# Pairing a minibinder with a strand of a DUF427 protein

The target is a DUF427 domain-containing protein. Its site centers on a strand of threonines and a methionine, with a proline and a lysine in nearby loops.

Target sequence: MPQAIWNGVAIAKTDDTVIVEGNHYFPKEDVPAQFLKPSATTTMCPWKGVAHYYTIVAGGAENPDAAWYYPDPKPAAAEIKDRIAFWKGVKIS

Starting 64-residue minibinder: GKVKEYKVDHKEEKVTFKMEDGATKIFEYGGEFSKEEVKEDLRDYLKDKISEEELEEIVNEIFQ

Modelled complex:
């Protein structure tokens, strides 16, 4: 079962990830909201659309912009709508 | 907030915007998209936070 681990904390677990460009996209309901703090950062990808970011808060520390999701993806990325992906030292195991 | 400053990174094919309200917006572009497609995407991404003159300048810089 894939899980996302940061700062020694399992911040997400699921058997239902979608893999796009090597990134594991977790269902939003499988990422406890207590680990997620909204960020004002966005990025625009030409085929996925606008990504919004979270700061991960876990184990008494923060990891700025370490999670992203697409609330309104372009059609080619519809399968990852609202799913959460991770980077910046978050390990998928 | 309106665009305060921007930086084009041709190696990474992105433009980083710092907005007057403190937000960071990053626009990724690639060689497969036309100048007009990039312009429309950038216009839609920034909406009323950018003038048409600024939009043209940035798009021209992307494709130089």
């Amino acid at each position: 079962m894939p899980q996302a681990i940061w700062n020694g904390v399992a911040i997400a677990k699921t058997d239902d990830t979608v893999i796009v460009e090597g990134n594991h996209y977790f269902p939003k309901e499988d990422v406890p909201a207590q680990f997620l703090k909204p960020s004002a950062t966005t990025t625009m990808c030409p085929w996925k659309g606008v990504a919004h970011y979270y700061t991960i808060v876990a184990g008494g520390a923060e990891n700025p912009d370490a999670a992203w999701y697409y609330p309104d993806p372009k059609p080619a990325a519809a399968e990852i709508k609202d799913r959460i992906a991770f980077w910046k030292g978050v390990k998928i195991s | 907030g309106k665009v305060k400053e921007y930086k084009v990174d041709h190696k990474e094919e992105k433009v980083t915007f710092k907005m007057e309200d403190g937000a960071t917006k990053i626009f990724e572009y690639g060689g497969e998209f036309s100048k007009e497609e990039v312009k429309e995407d950038l216009r839609d991404y920034l909406k009323d936070k950018i003038s048409e003159e600024e939009l043209e300048e940035i798009v021209n810089e992307i494709f130089q």

All structures and binding effects here are computed predictions, not experimental results.

The binder's third strand pairs with target T42 and M44 through backbone hydrogen bonds, while its first helix lies against M44. Each variant is built on, and compared with, the current lead, meaning the best design so far.

## The pairing strand and its neighbors

Binder T24 forms a backbone hydrogen bond with target T42, while loop residue S51 has no lasting target contact. What do T24V and S51D do?

Predicted binding is weaker, and the binder cannot be placed reliably. Valine can make the same backbone bond, so the cost may lie in the lost hydroxyl or the added charge.

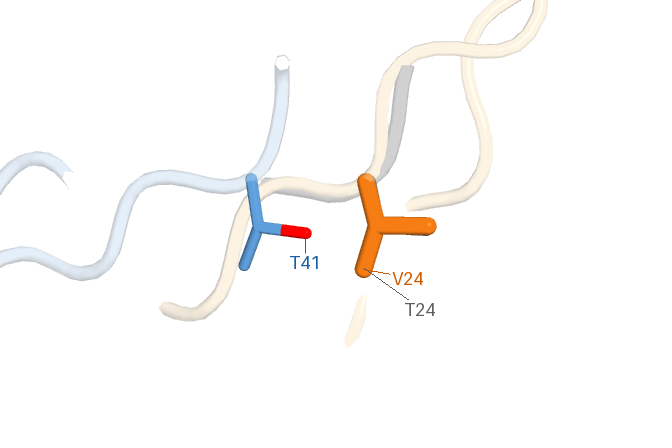
T24V beside target T41, with the old side chain gray, the new one orange and the target blue. Throughout, dashed lines are the polar contacts of just the one model drawn; the text counts only contacts that most of the models share.

Binder E28 bonds to the backbone of target M44 and rests against that residue, while G30 makes no steady contact. How do E28L and G30V fare?

Predicted binding is about the same, so neither is kept. L28 retains the backbone bond and leans on target T43, and V30 grazes target P46. The glutamate's charge seems dispensable.

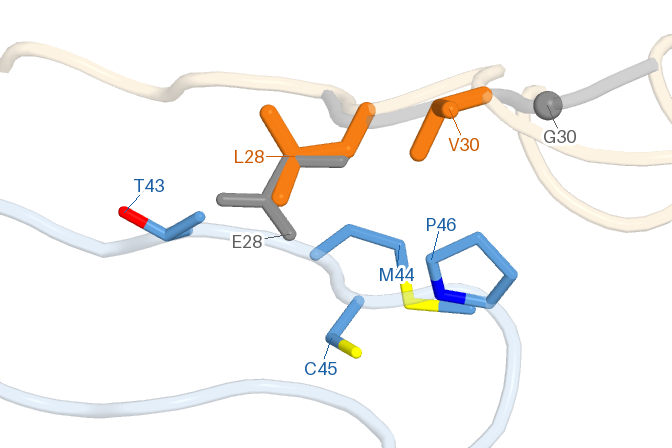
E28L and G30V near target T43 through P46.

What if E28Y puts a ring at that M44 contact, while K25Y replaces a binder lysine that only brushes target T42?

The pair is expected to hurt, and the binding arrangement becomes uncertain. Tyrosine may crowd the paired strands, though either edit could be responsible.

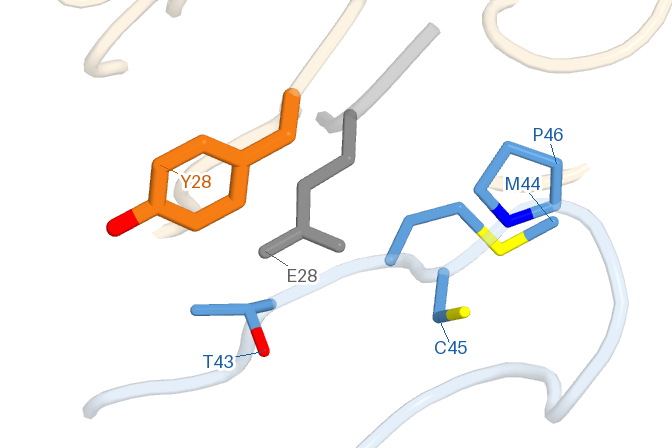
E28Y alongside target T43 through P46.

How do K25R and E28N compare at those same contacts with target T42 and M44?

They are expected to reduce affinity, with no dependable pose. Asparagine is a poor strand former, which could loosen the pairing.

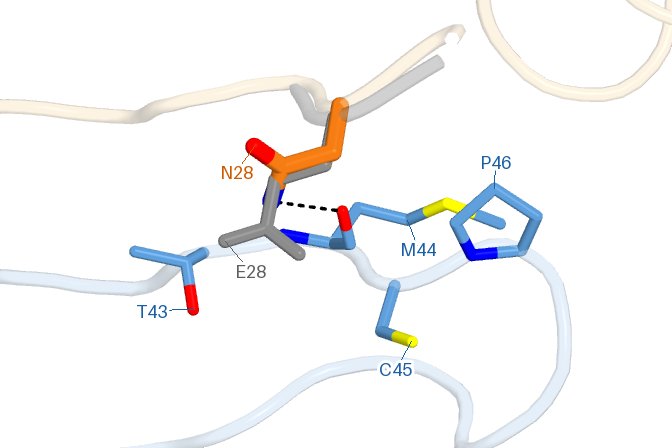
E28N with target T43 through P46.

Binder F33 rests on target P46, and binder D41 touches target M44 and forms a salt bridge with K74. What happens when F33A and D41Y accompany the strand edit E28I?

Predicted binding weakens, and no clear complex emerges. Alanine probably leaves the proline uncovered, but the three edits cannot be separated.

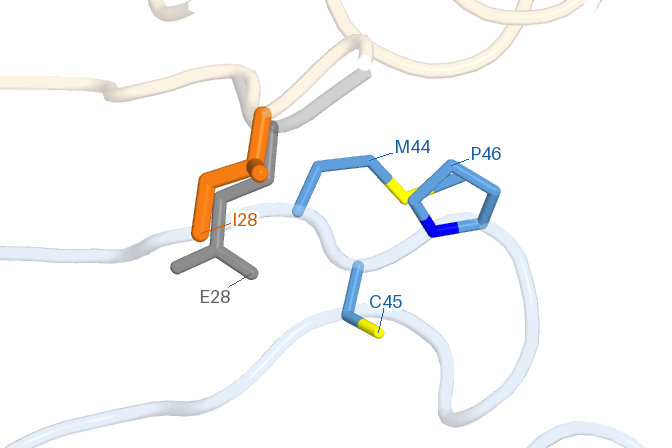
E28I near target M44, C45 and P46.

What about D41F at that salt bridge, together with K25Y beside target T42?

Expected affinity is essentially unchanged, and the starting design remains the current lead. Y25 still only skims T42. F41 loses the salt bridge but covers target M44 and P46, binder F27 reaches P46, and binder T24 gains a backbone bond to target A40. The added contacts may offset the lost charge pair.

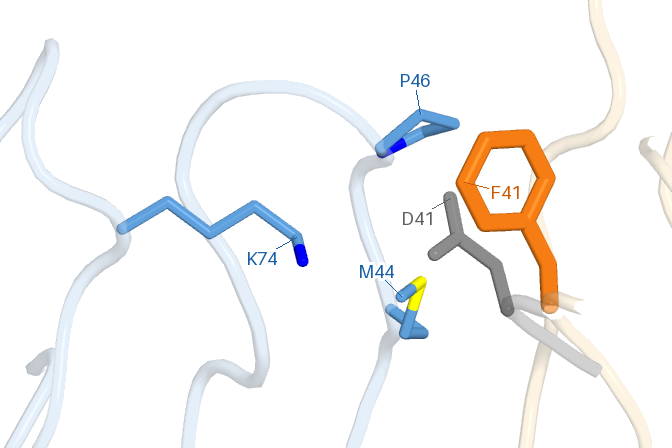
D41F among target M44, P46 and K74.

## Around the target's methionine and proline

Binder F27 and E28 lie against target M44, and F33 against target P46. What comes of F27Y, E28L and F33M?

The combination is expected to enhance affinity and becomes the current lead. Y27 spans both M44 and P46, L28 keeps the backbone bond, and M33 stays on P46. Fuller coverage of this nonpolar patch is a plausible reason, though no single edit can claim the gain.

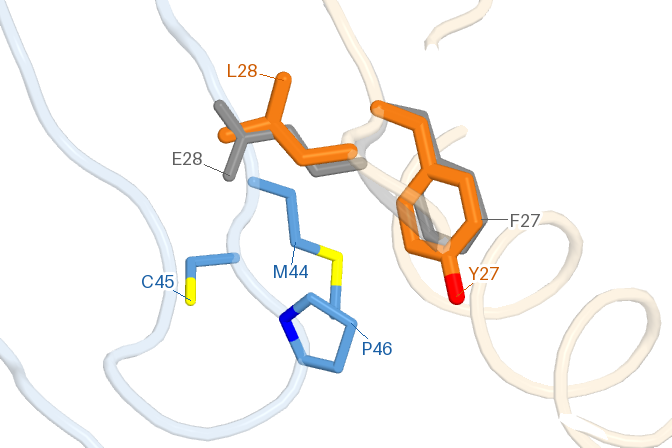
E28L and F27Y beside target M44, C45 and P46.

In this lead, binder D41 touches target M44, while E54 on the second helix has no steady target partner. What follows from D41N and E54L?

Predicted binding is weaker. N41 still meets M44, and binder L28 adds contact with target C45, so the contacts do not explain the loss. Removing negative charge might lessen attraction to target K74.

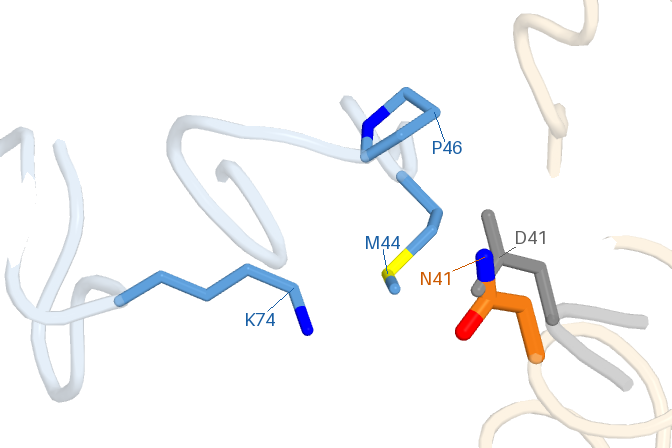
D41N with target M44, P46 and K74.

Binder I26 bonds to the backbone of target T42 and M44 and sits against T43, while Y27 covers target M44 and P46. How do I26T and Y27E fare?

They are expected to reduce affinity sharply, leaving no reliable placement. Both swap a largely nonpolar side chain for a smaller, polar one, and burying glutamate against methionine and proline is probably costly.

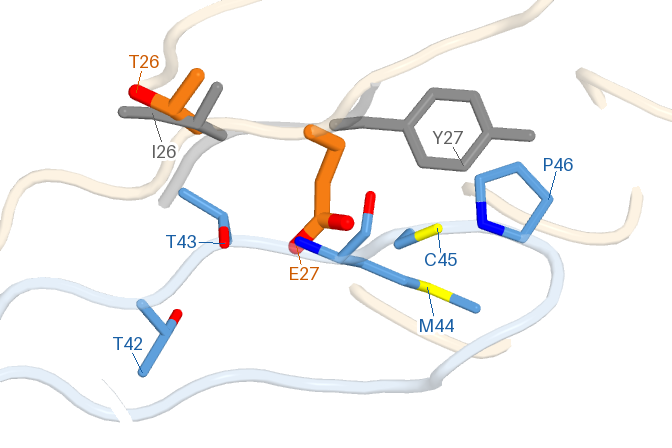
I26T and Y27E laid onto the earlier design's pose, beside target T42 through P46.

## The rim of the interface and beyond

Neither binder K2, in a loop, nor T16, on the second strand, keeps contact with the target. What do K2R and T16I do?

They are expected to help, and both enter the current lead. Neither new residue engages the target, so contacts offer no explanation. Isoleucine might steady the binder's own sheet.

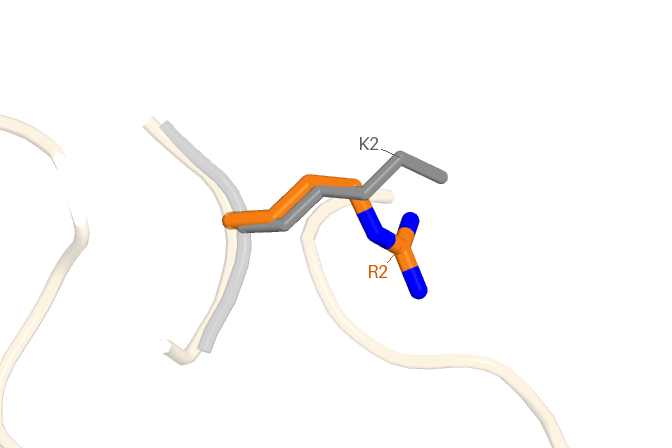
K2R, with no target residue close enough to be drawn.

Binder D44, on the first helix, and K49, in a loop, also lack steady target contacts. What about D44E and K49E?

Predicted binding is stronger, and both are carried forward. E44 just reaches target M44 and K74, while E49 stays clear. Glutamate is longer than aspartate and suits helices better, and the more negative surface may complement K74, but either edit could account for the gain.

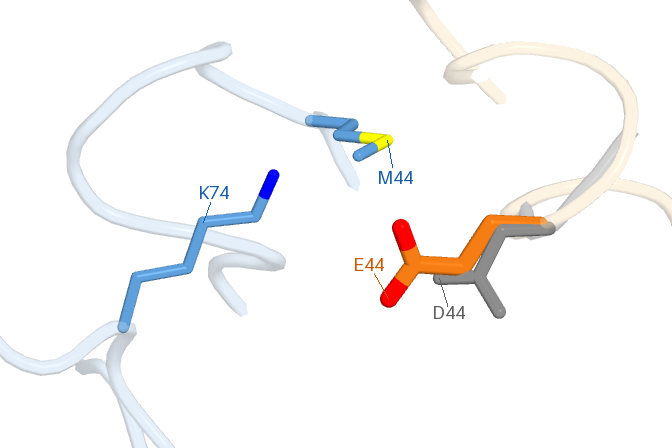
D44E near target M44 and K74.

## Where helix, loop and strand meet the target

Binder Y45 hydrogen-bonds to target T42, including its backbone, and nestles against T43, M44 and V50. Binder Y27 covers target M44 and P46. What happens with Y27W and Y45W?

Predicted binding is much weaker, and the pose is unresolved. Tryptophan is bulkier and lacks tyrosine's hydroxyl, so it may fit poorly at either position.

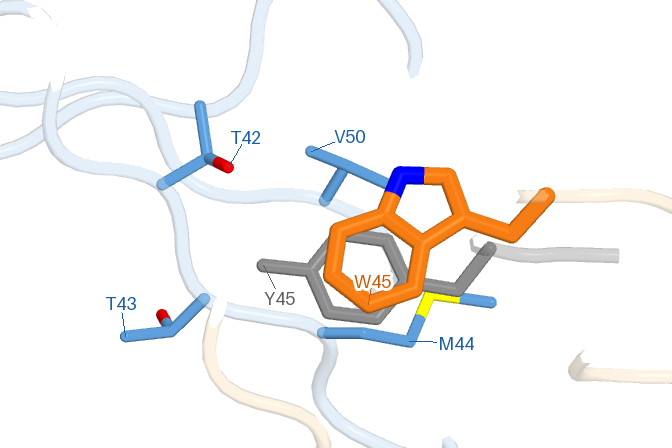
Y45W among target T42, T43, M44 and V50.

With binder K25 grazing target T42 and binder M33 resting on target P46, what do K25Q and M33Y bring?

They are expected to hurt badly, with no trustworthy complex. Position 33 has accommodated phenylalanine, so a ring alone is an unlikely cause. The hydroxyl, crowding near binder Y27 or the lost lysine could each matter.

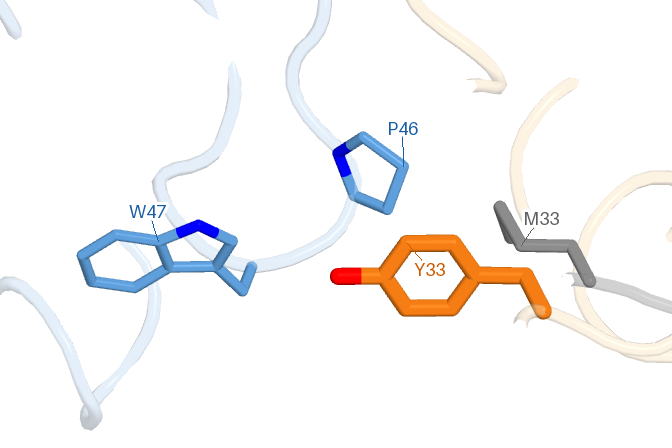
M33Y beside target P46 and W47.

Binder L28 bonds to the backbone of target M44, and in the current lead D41 both touches M44 and pairs with target K74. How do L28V and D41R turn out?

Expected affinity falls steeply, and the binder's position is uncertain. Arginine would put a positive charge near the lysine, a likely repulsion, although valine may contribute.

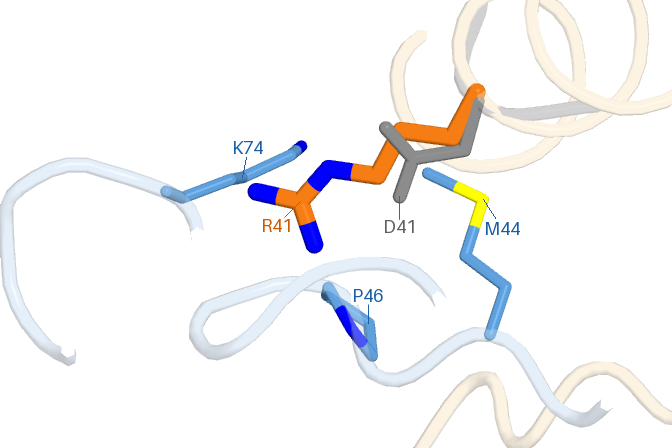
D41R laid onto the earlier design's pose, with target M44, P46 and K74.

What if D41N alters that salt bridge while E44D shortens the binder side chain that skims target M44 and K74?

Predicted binding is far weaker. N41 only brushes target M44 and P46, and D44 loses steady contact, though binder L28 picks up target C45. Neither edited residue now reaches K74, and the loss probably matters because little packing replaces it.

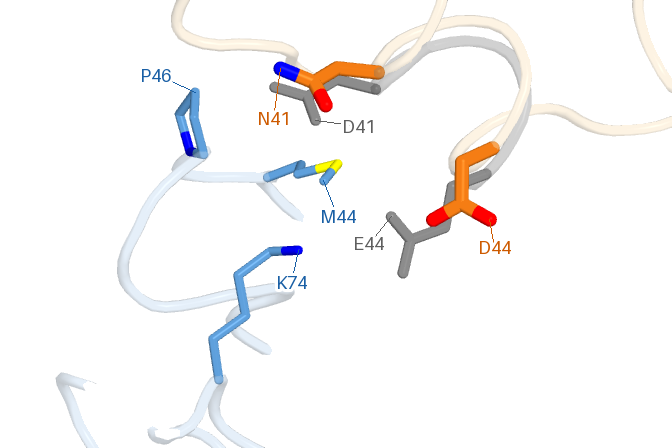
D41N and E44D near target M44, P46 and K74.

Binder T24 bonds to the backbone of target T42, K25 lightly touches it, and K39 on the helix has no steady contact. What is the effect of T24P, K25Y and K39R?

The trio is expected to reduce affinity greatly, and no convincing pose remains. Proline is the main suspect, since it lacks the backbone NH used in pairing and tends to distort strands.

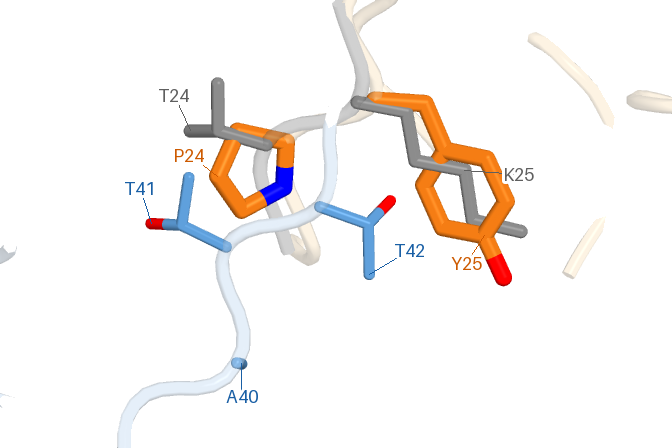
T24P and K25Y beside target A40, T41 and T42.

How does L28V, at the backbone link to target M44, combine with Y45Q, which replaces the ring meeting target T42, T43, M44 and V50?

Predicted binding is much weaker, with no settled placement. Glutamine can form hydrogen bonds but probably cannot replace the ring's broad surface. L28V may share the blame.

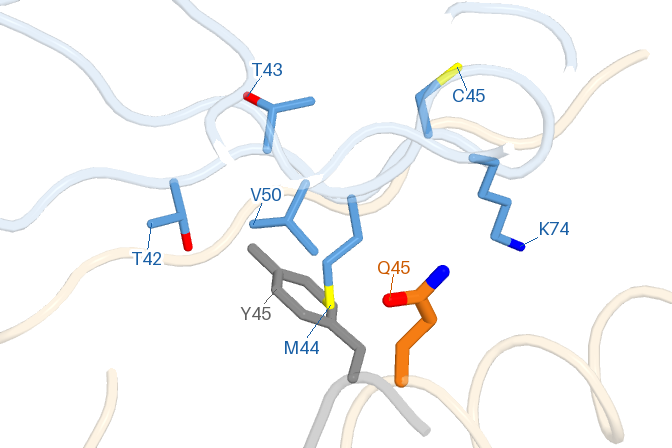
Y45Q with target T42 through C45, V50 and K74.

## What the site asks of a binder

The best design carries K2R, T16I, F27Y, E28L, F33M, D44E and K49E. Its interface is modelled with confidence, and its predicted binding is much stronger than the starting design's.

Final sequence: GRVKEYKVDHKEEKVIFKMEDGATKIYLYGGEMSKEEVKEDLREYLKDEISEEELEEIVNEIFQ

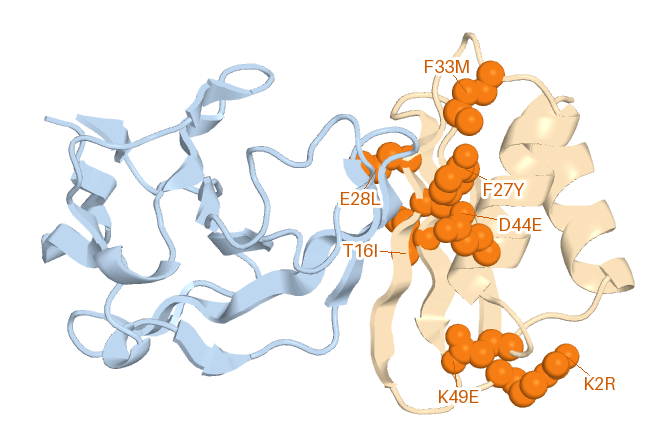
The final complex, with the target pale blue, the binder pale orange and side chains that differ from the start as orange spheres.

The predictions favor a binder strand whose backbone, at T24, I26 and L28, pairs with target T42 and M44. Around it they favor nonpolar surfaces: binder I26 on target T43, Y27 across target M44 and P46, and M33 on P46. From the helix, they favor tyrosine at 45, which both bonds to target T42 and packs against V50, and the acids D41 and E44 near target K74. Phenylalanine at 41 came out about even in an early variant.

Because the edits came in groups, the warnings are tentative. The predictions argue against proline or polar replacements for the strand's packing residues, tryptophan in place of the interface tyrosines, alanine or tyrosine at binder position 33, asparagine or arginine at 41, and glutamine at 45.